The target is a carboxymuconolactone decarboxylase family protein from Chloroflexota.

Target sequence: MDTREARLERGRARRRELWGPEPPLDPSDPAYELQELMTEVLFGEVWSRPGLDVRSREIATLAALTVLGREPQLRSHIQAALNIGLTRQEITEILMQMAFYGGLPAALNALRVAREVFTERGIQAERLS

Starting binder sequence: SNDDDPDSPEGEDRSAYNRLVLGLAELYYKYQFGRVVRRNPQLAQESIDALRDFAEEAIDPEAAARARELVEKMERVLAAYLGNGGAPAN

Computed backbone of the complex, before any changes:
């Protein structure tokens, strides 16, 4: 039987894969119950379904966050993408492509966010020539 | 001195980034911007503003200059659309 606790533990394991160790959720946080629900359902169920791997789910998430202009969440998911093995070049390609689906401002904002993350992690562009 | 030195490793990385963004903007202008002007003039203006901000921040001199030229082209296309948008008799 798939219990709430099993879904939560699966969700926490998925979050650890994406972001590494995280501080425990603070029960006094106004968003605590929503964060618990996201861990249980989004990460414990949706991201844990076998029909699409974590890498492909992260690619889809990067595209959606770019088009929607969700820069804090985009920054968090660029970190996760690097942690699970997407390269700087792959991330850049995903974000560039969104100019034609979400508009140039969304793509340029996303590319700026990505450059900031790459700089913080010491990752430089591959030289073309 | 500052992090904007194009010859430092950080500066070379920023210059490559500047050239990538310019190339994307040039493709967007060529293939998409005209449609965006007609369907969503607000997004067209936001696109111009985003590229202008990029040009001001770019450290690669050629990319900055070409981005400013592209902004001027985009401004002319948008202005022509807005100025001609319903004048039935001249």
């Amino acid at each position: 039987m798939d219990t709430r606790e099993a879904r939560l533990e699966r969700g926490r394991a998925r979050r650890r894969e994406l972001w590494g160790p995280e501080p425990p959720l603070d029960p006094s946080d106004p968003a605590y119950e929503l964060q618990e629900l996201m861990t249980e359902v989004l990460f414990g169920e949706v991201w844990s379904r076998p029909g699409l791997d974590v890498r492909s789910r992260e690619i889809a998430t990067l595209a959606a966050l770019t088009v929607l202009g969700r820069e804090p969440q985009l920054r968090s998911h660029i970190q996760a993408a690097l942690n699970i093995g997407l390269t700087r070049q792959e991330i850049t390609e995903i974000l560039m492509q969104m100019a034609f689906y979400g508009g140039l401002p969304a793509a340029l904002n996303a590319l700026r966010v990505a450059r900031e993350v790459f700089t913080e992690r010491g990752i430089q562009a591959e030289r073309l020539s | 001195s500052n992090d904007d030195d194009p010859d430092s490793p950080e500066g070379e990385d920023r210059s490559a980034y500047n050239r990538l963004v310019l190339g994307l903007a040039e493709l967007y202008y060529k293939y998409q911007f005209g449609r965006v002007v007609r369907r969503n003039p607000q997004l067209a203006q936001e696109s111009i503003d985003a590229l202008r901000d990029f040009a001001e921040e770019a450290i690669d001199p050629e990319a900055a200059a070409r981005a400013r030229e592209l902004v001027e082209k985009m401004e002319r296309v948008l202005a022509a659309y807005l100025g001609n948008g319903g004048a039935p008799a001249n």

Every structure and binding outcome here comes from computation, not experiment.

Q: Binder Leu24, in helix 1, nestles against target Met96, Ala99 and Leu104, while Glu46, in helix 2, grazes target Pro105. Any predicted binding benefit from L24I+E46T?

A: None. It's a large liability, leaving no reliable binding pose. Both new residues branch close to the backbone, which may hinder helix packing, but their effects can't be separated.

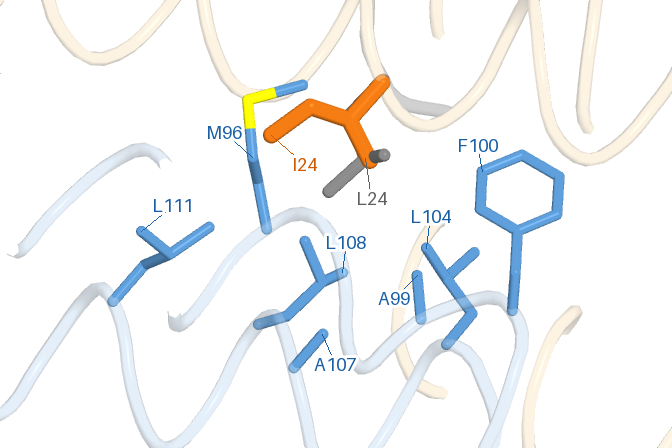
L24I near target Met96, Ala99 and Leu104, with the old side chain gray, the new one orange and target residues blue. Only one of the repeated predictions is pictured each time, with dashes for its possible hydrogen bonds; the description keeps to bonds found in a majority of the models.

Q: Binder Leu27 rests against target Phe100, and Leu82, in helix 3, has no lasting target contact. Does L27R+L82N send predicted binding up, down, or leave it flat?

A: Flat. Arg27 only brushes Phe100, and binder Tyr28 loses its contact with that ring, so this hydrophobic edge appears forgiving. Asn82 stays off the interface.

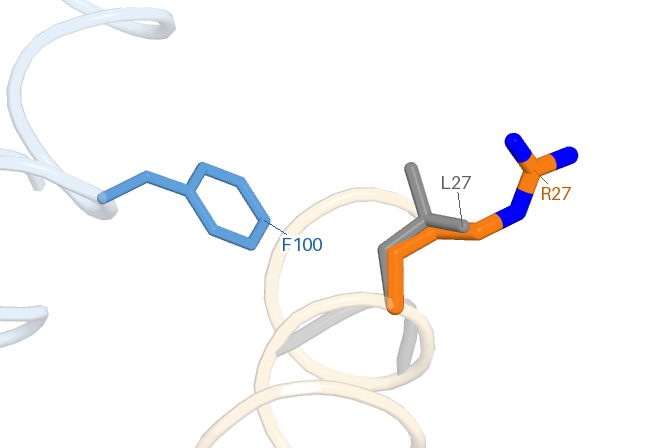
L27R beside target Phe100.

Q: Binder Ala50, in helix 2, sits against target Pro105. Is A50S a predicted help, a hindrance, or neither?

A: Neither, really. Serine keeps the contact, probably because it is nearly as small as alanine.

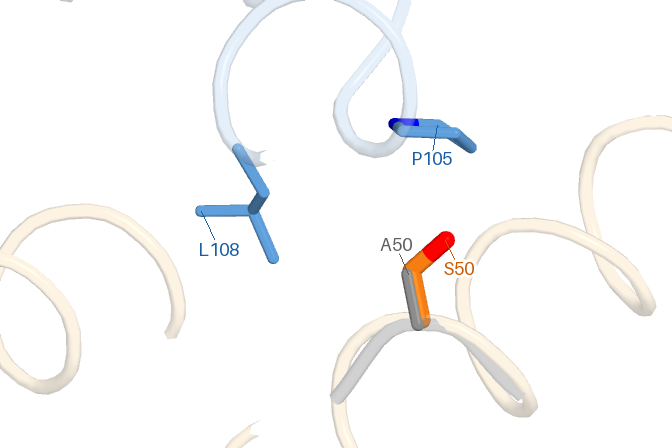
A50S with target Pro105 and Leu108.

Q: Binder Arg14 lies near the like-charged target Arg115, and Glu46 skims target Pro105. How does R14F+E46M change predicted binding?

A: It erodes binding severely, and the model finds no convincing complex. Any relief from charge repulsion is apparently outweighed, though either hydrophobic replacement could be responsible.

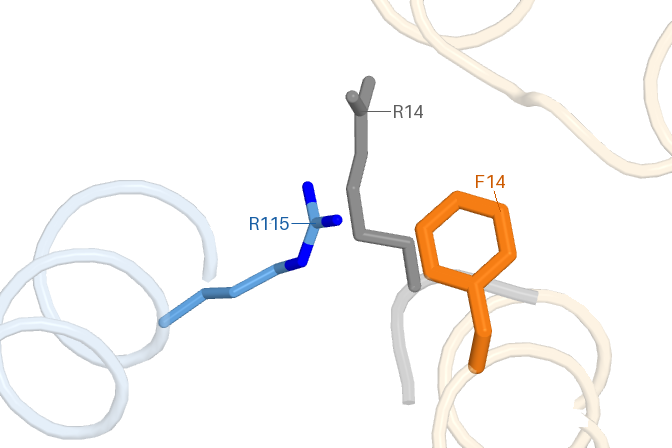
R14F next to target Arg115.

Q: Binder Glu46 makes only glancing contact with target Pro105. Any predicted benefit from E46F alone?

A: None. It's a major liability, with no dependable pose. So light a contact doesn't explain the loss. Glutamate's charge or shape may matter here, which would also fit both earlier variants that replace it.

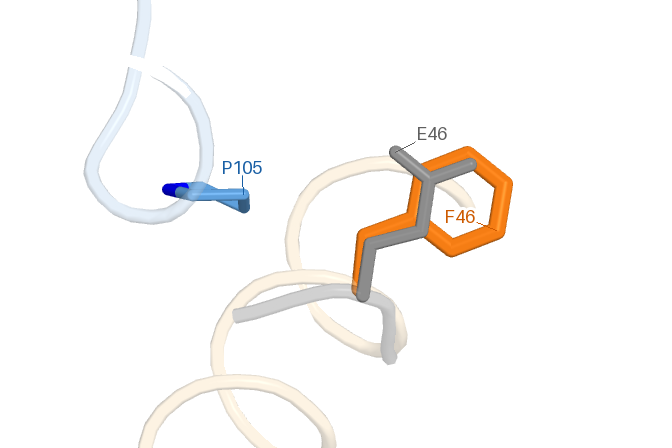
E46F beside target Pro105.

Q: Binder Leu24 fills the space among target Met96, Ala99 and Leu104. Up, down, or flat: where does L24A take predicted binding?

A: Far down, and the binder no longer docks convincingly. Alanine probably leaves a cavity in this hydrophobic patch. The isoleucine variant hints that shape matters too, although it carries a second change.

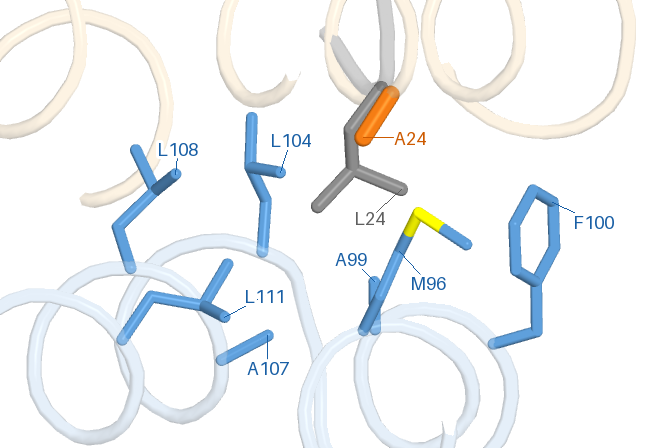
L24A among target Met96, Ala99, Leu104 and Leu108.

Q: Binder Leu43, in helix 2, leans on target Pro105, which Glu46 just reaches. What is the predicted verdict on L43K+E46H: help, hindrance, or neither?

A: A large hindrance, with no trustworthy pose. Lysine brings charge to a nonpolar contact, but losing Glu46 could be enough by itself.

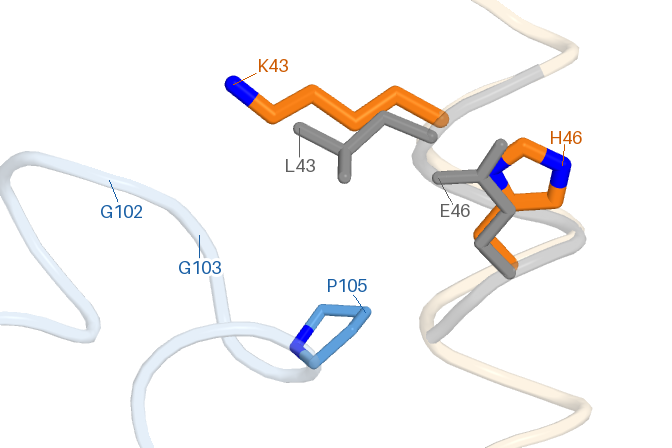
L43K+E46H near target Gly102, Gly103 and Pro105.

Q: Binder Tyr28 lies across target Ala99, Phe100 and Leu104, and Leu43 meets target Pro105. What does Y28D+L43G do to predicted binding?

A: It plainly erodes binding. Asp28 reaches only Leu104, and Gly43 loses hold of the target. Binder Leu20 also parts from target Thr92, and binder Ser47 from Leu104. New hydrogen bonds, from binder Tyr17 and Gln32 to the backbones of target Arg112 and Ala99 respectively, apparently can't repay the lost hydrophobic cover.

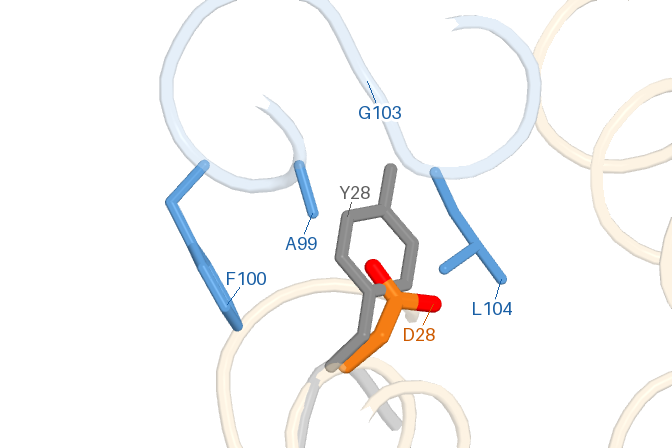
Y28D with target Ala99, Phe100 and Leu104.

Q: Binder Gln32, in helix 1, touches target Phe100, while Ser47, in helix 2, tucks against target Leu104 and Pro105. Does the model see any benefit from Q32L+S47K?

A: None. It's a heavy liability, and the binder's placement becomes uncertain. A long, charged lysine may not fit where serine does, though Leu32 could share the blame.

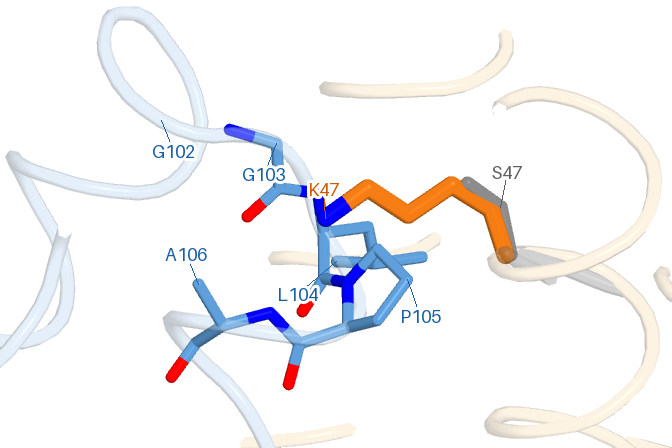
S47K, with the variant laid onto the parent's pose, near target Gly103, Leu104 and Pro105.

Q: Binder Tyr17, in helix 1, presses against target Leu111 and Arg115. Is predicted binding up, down, or flat with Y17F?

A: Flat. Phenylalanine keeps both contacts, and binder Arg14 now rests against Arg115. The ring seems to do the work, with the hydroxyl dispensable.

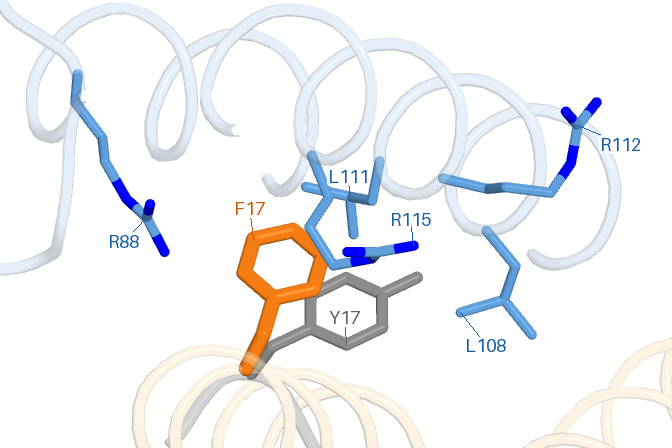
Y17F with target Leu111, Arg112 and Arg115.

Q: Binder Glu12 forms a salt bridge with target Arg127, and Tyr17 contacts target Leu111 and Arg115. Would E12Q+Y17H be expected to help, hinder, or do neither?

A: It helps, and this variant becomes the parent sequence. Gln12 gives up the salt bridge, while His17 keeps tyrosine's partners. Binder Asp13 gains a salt bridge to Arg115, and binder Arg14 settles against that same residue. The smaller ring may let these neighbors close in, but neither change can be credited alone.

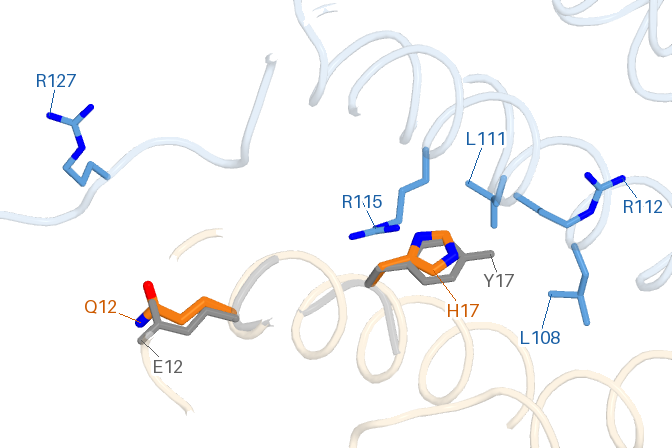
Y17H and E12Q with target Leu111, Arg115 and Arg127.

Q: Binder Ala50 still abuts target Pro105. How does A50S change predicted binding in the new parent sequence?

A: It boosts binding and is carried forward. Ser50 keeps the Pro105 contact. Farther off, the backbone of binder Glu10 gains a hydrogen bond to target Arg115, and binder Arg14 loses its close like-charge approach to that residue. The local contact doesn't explain the gain, and the earlier neutral result suggests it depends on the surrounding sequence.

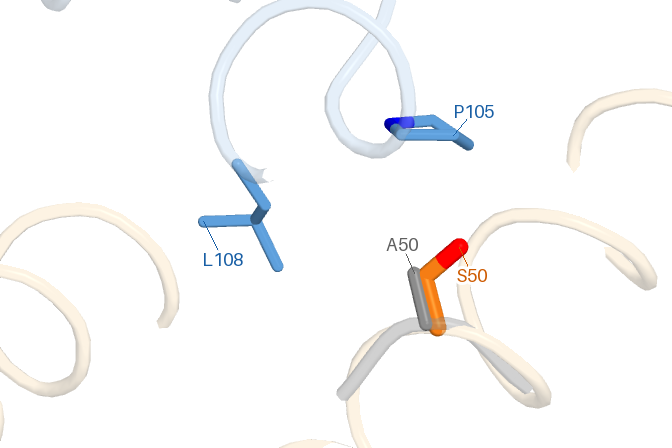
A50S in the new parent, near target Pro105 and Leu108.

Q: Binder Leu51, in helix 2, lightly brushes target Leu108. Any predicted benefit from L51M?

A: No benefit, no harm. Methionine settles against target Leu104 instead, seemingly an even trade between hydrophobic contacts.

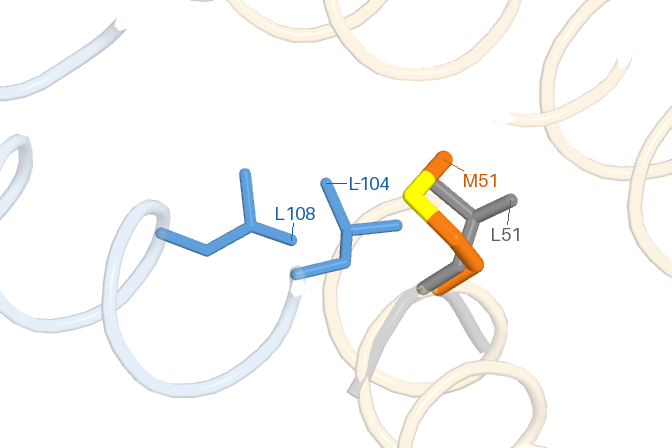
L51M with target Leu104 and Leu108.

Q: Binder Arg14 lies along target Arg115, and Ser50 against target Pro105. Up, down, or flat for predicted binding with R14N+S50L?

A: Sharply down, with no credible docking. Leucine may crowd a spot that accepts alanine and serine, and asparagine lacks arginine's reach. Either could account for the drop.

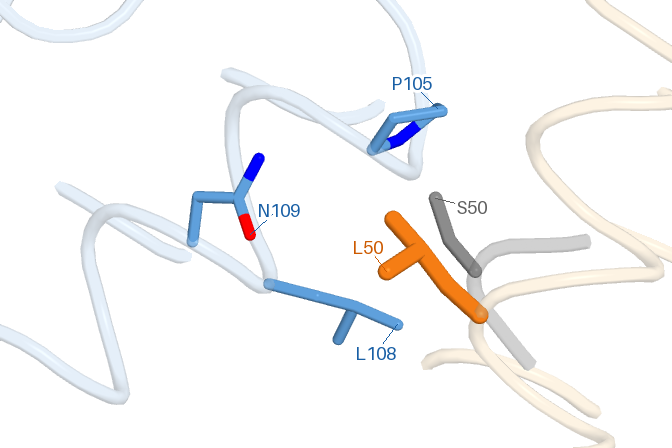
S50L near target Pro105, Leu108 and Asn109.

Q: Binder Arg14 rests against target Arg115, both positively charged. Is R14D a predicted help, a hindrance, or neither?

A: A large hindrance. Asp14 does form a salt bridge with Arg115, and binder Leu43 picks up target Gly103. However, Arg115 loses its salt bridges to binder Asp3 and Asp13 and its hydrogen bond to the Glu10 backbone. The new pair seems to displace a richer network. Arginine may help organize that network, consistent with the phenylalanine and asparagine variants.

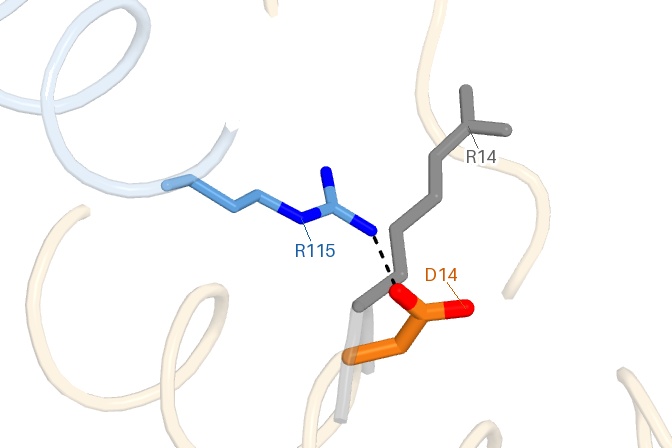
R14D beside target Arg115.

Q: Binder His17 touches target Leu111 and Arg115, while Ser47 fits against target Leu104 and Pro105. Briefly, how does H17E+S47Y affect predicted binding?

A: It erodes binding badly, and no reliable complex emerges. Glutamate removes the ring shared by the tolerated residues at 17, and tyrosine, like lysine, may be too big for 47. Their shares are unknown.

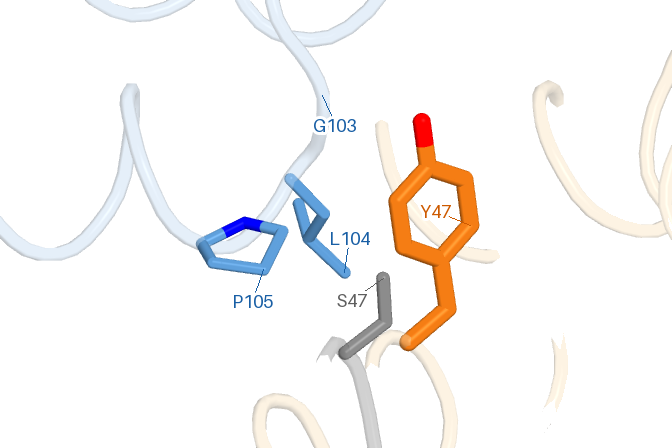
S47Y near target Gly103, Leu104 and Pro105.

Q: Binder Asn18 and Glu26, both in helix 1, make no lasting contact with the target. Any predicted benefit from N18E+E26Q?

A: Yes, a predicted benefit, and both changes are kept. Neither new residue engages the target, so contacts don't explain it. Glutamate might steady the helix better than asparagine, or the relocated negative charge might suit the target's arginines.

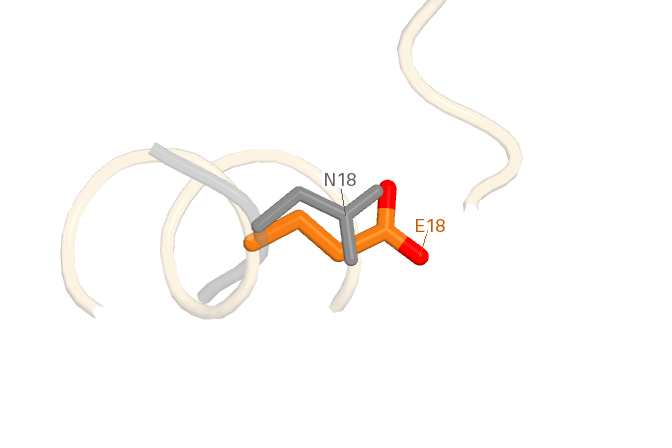
N18E, with no target residue close enough to be drawn.

The best design overall carries E12Q+Y17H+N18E+E26Q+A50S. It is predicted to bind far better than the starting binder, with a confidently modelled interface.

Final binder sequence: SNDDDPDSPEGQDRSAHERLVLGLAQLYYKYQFGRVVRRNPQLAQESIDSLRDFAEEAIDPEAAARARELVEKMERVLAAYLGNGGAPAN

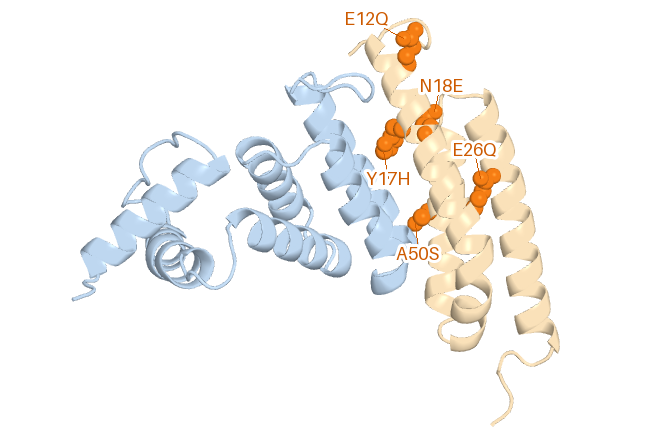
The final complex, with the target pale blue, the binder pale orange and the side chains that differ from the start shown as orange spheres.

The predictions favor a binder that covers the target's hydrophobic patch with helix 1. Leucine at binder position 24, against target Met96, Ala99 and Leu104, appears essential among the residues tried. Binder Leu20 and Tyr28 flank it in the final model, while position 27 seems more permissive. Near target Pro105, the predictions favor keeping Leu43 and Glu46, with small side chains at 47 and 50, although the evidence for Leu43 and against larger residues comes from paired changes.

At the polar end, they favor a ring at binder position 17 against target Leu111 and Arg115, and an intact network around Arg115 involving binder Asp3, the Glu10 backbone, Asp13 and Arg14. Asp13 also pairs with target Arg88, whereas the salt bridge to target Arg127 appears expendable. The predictions argue against shrinking Leu24, replacing Glu46, adding bulk at 47 or 50, and trading Arg14 for an obvious charge partner at the expense of the surrounding network.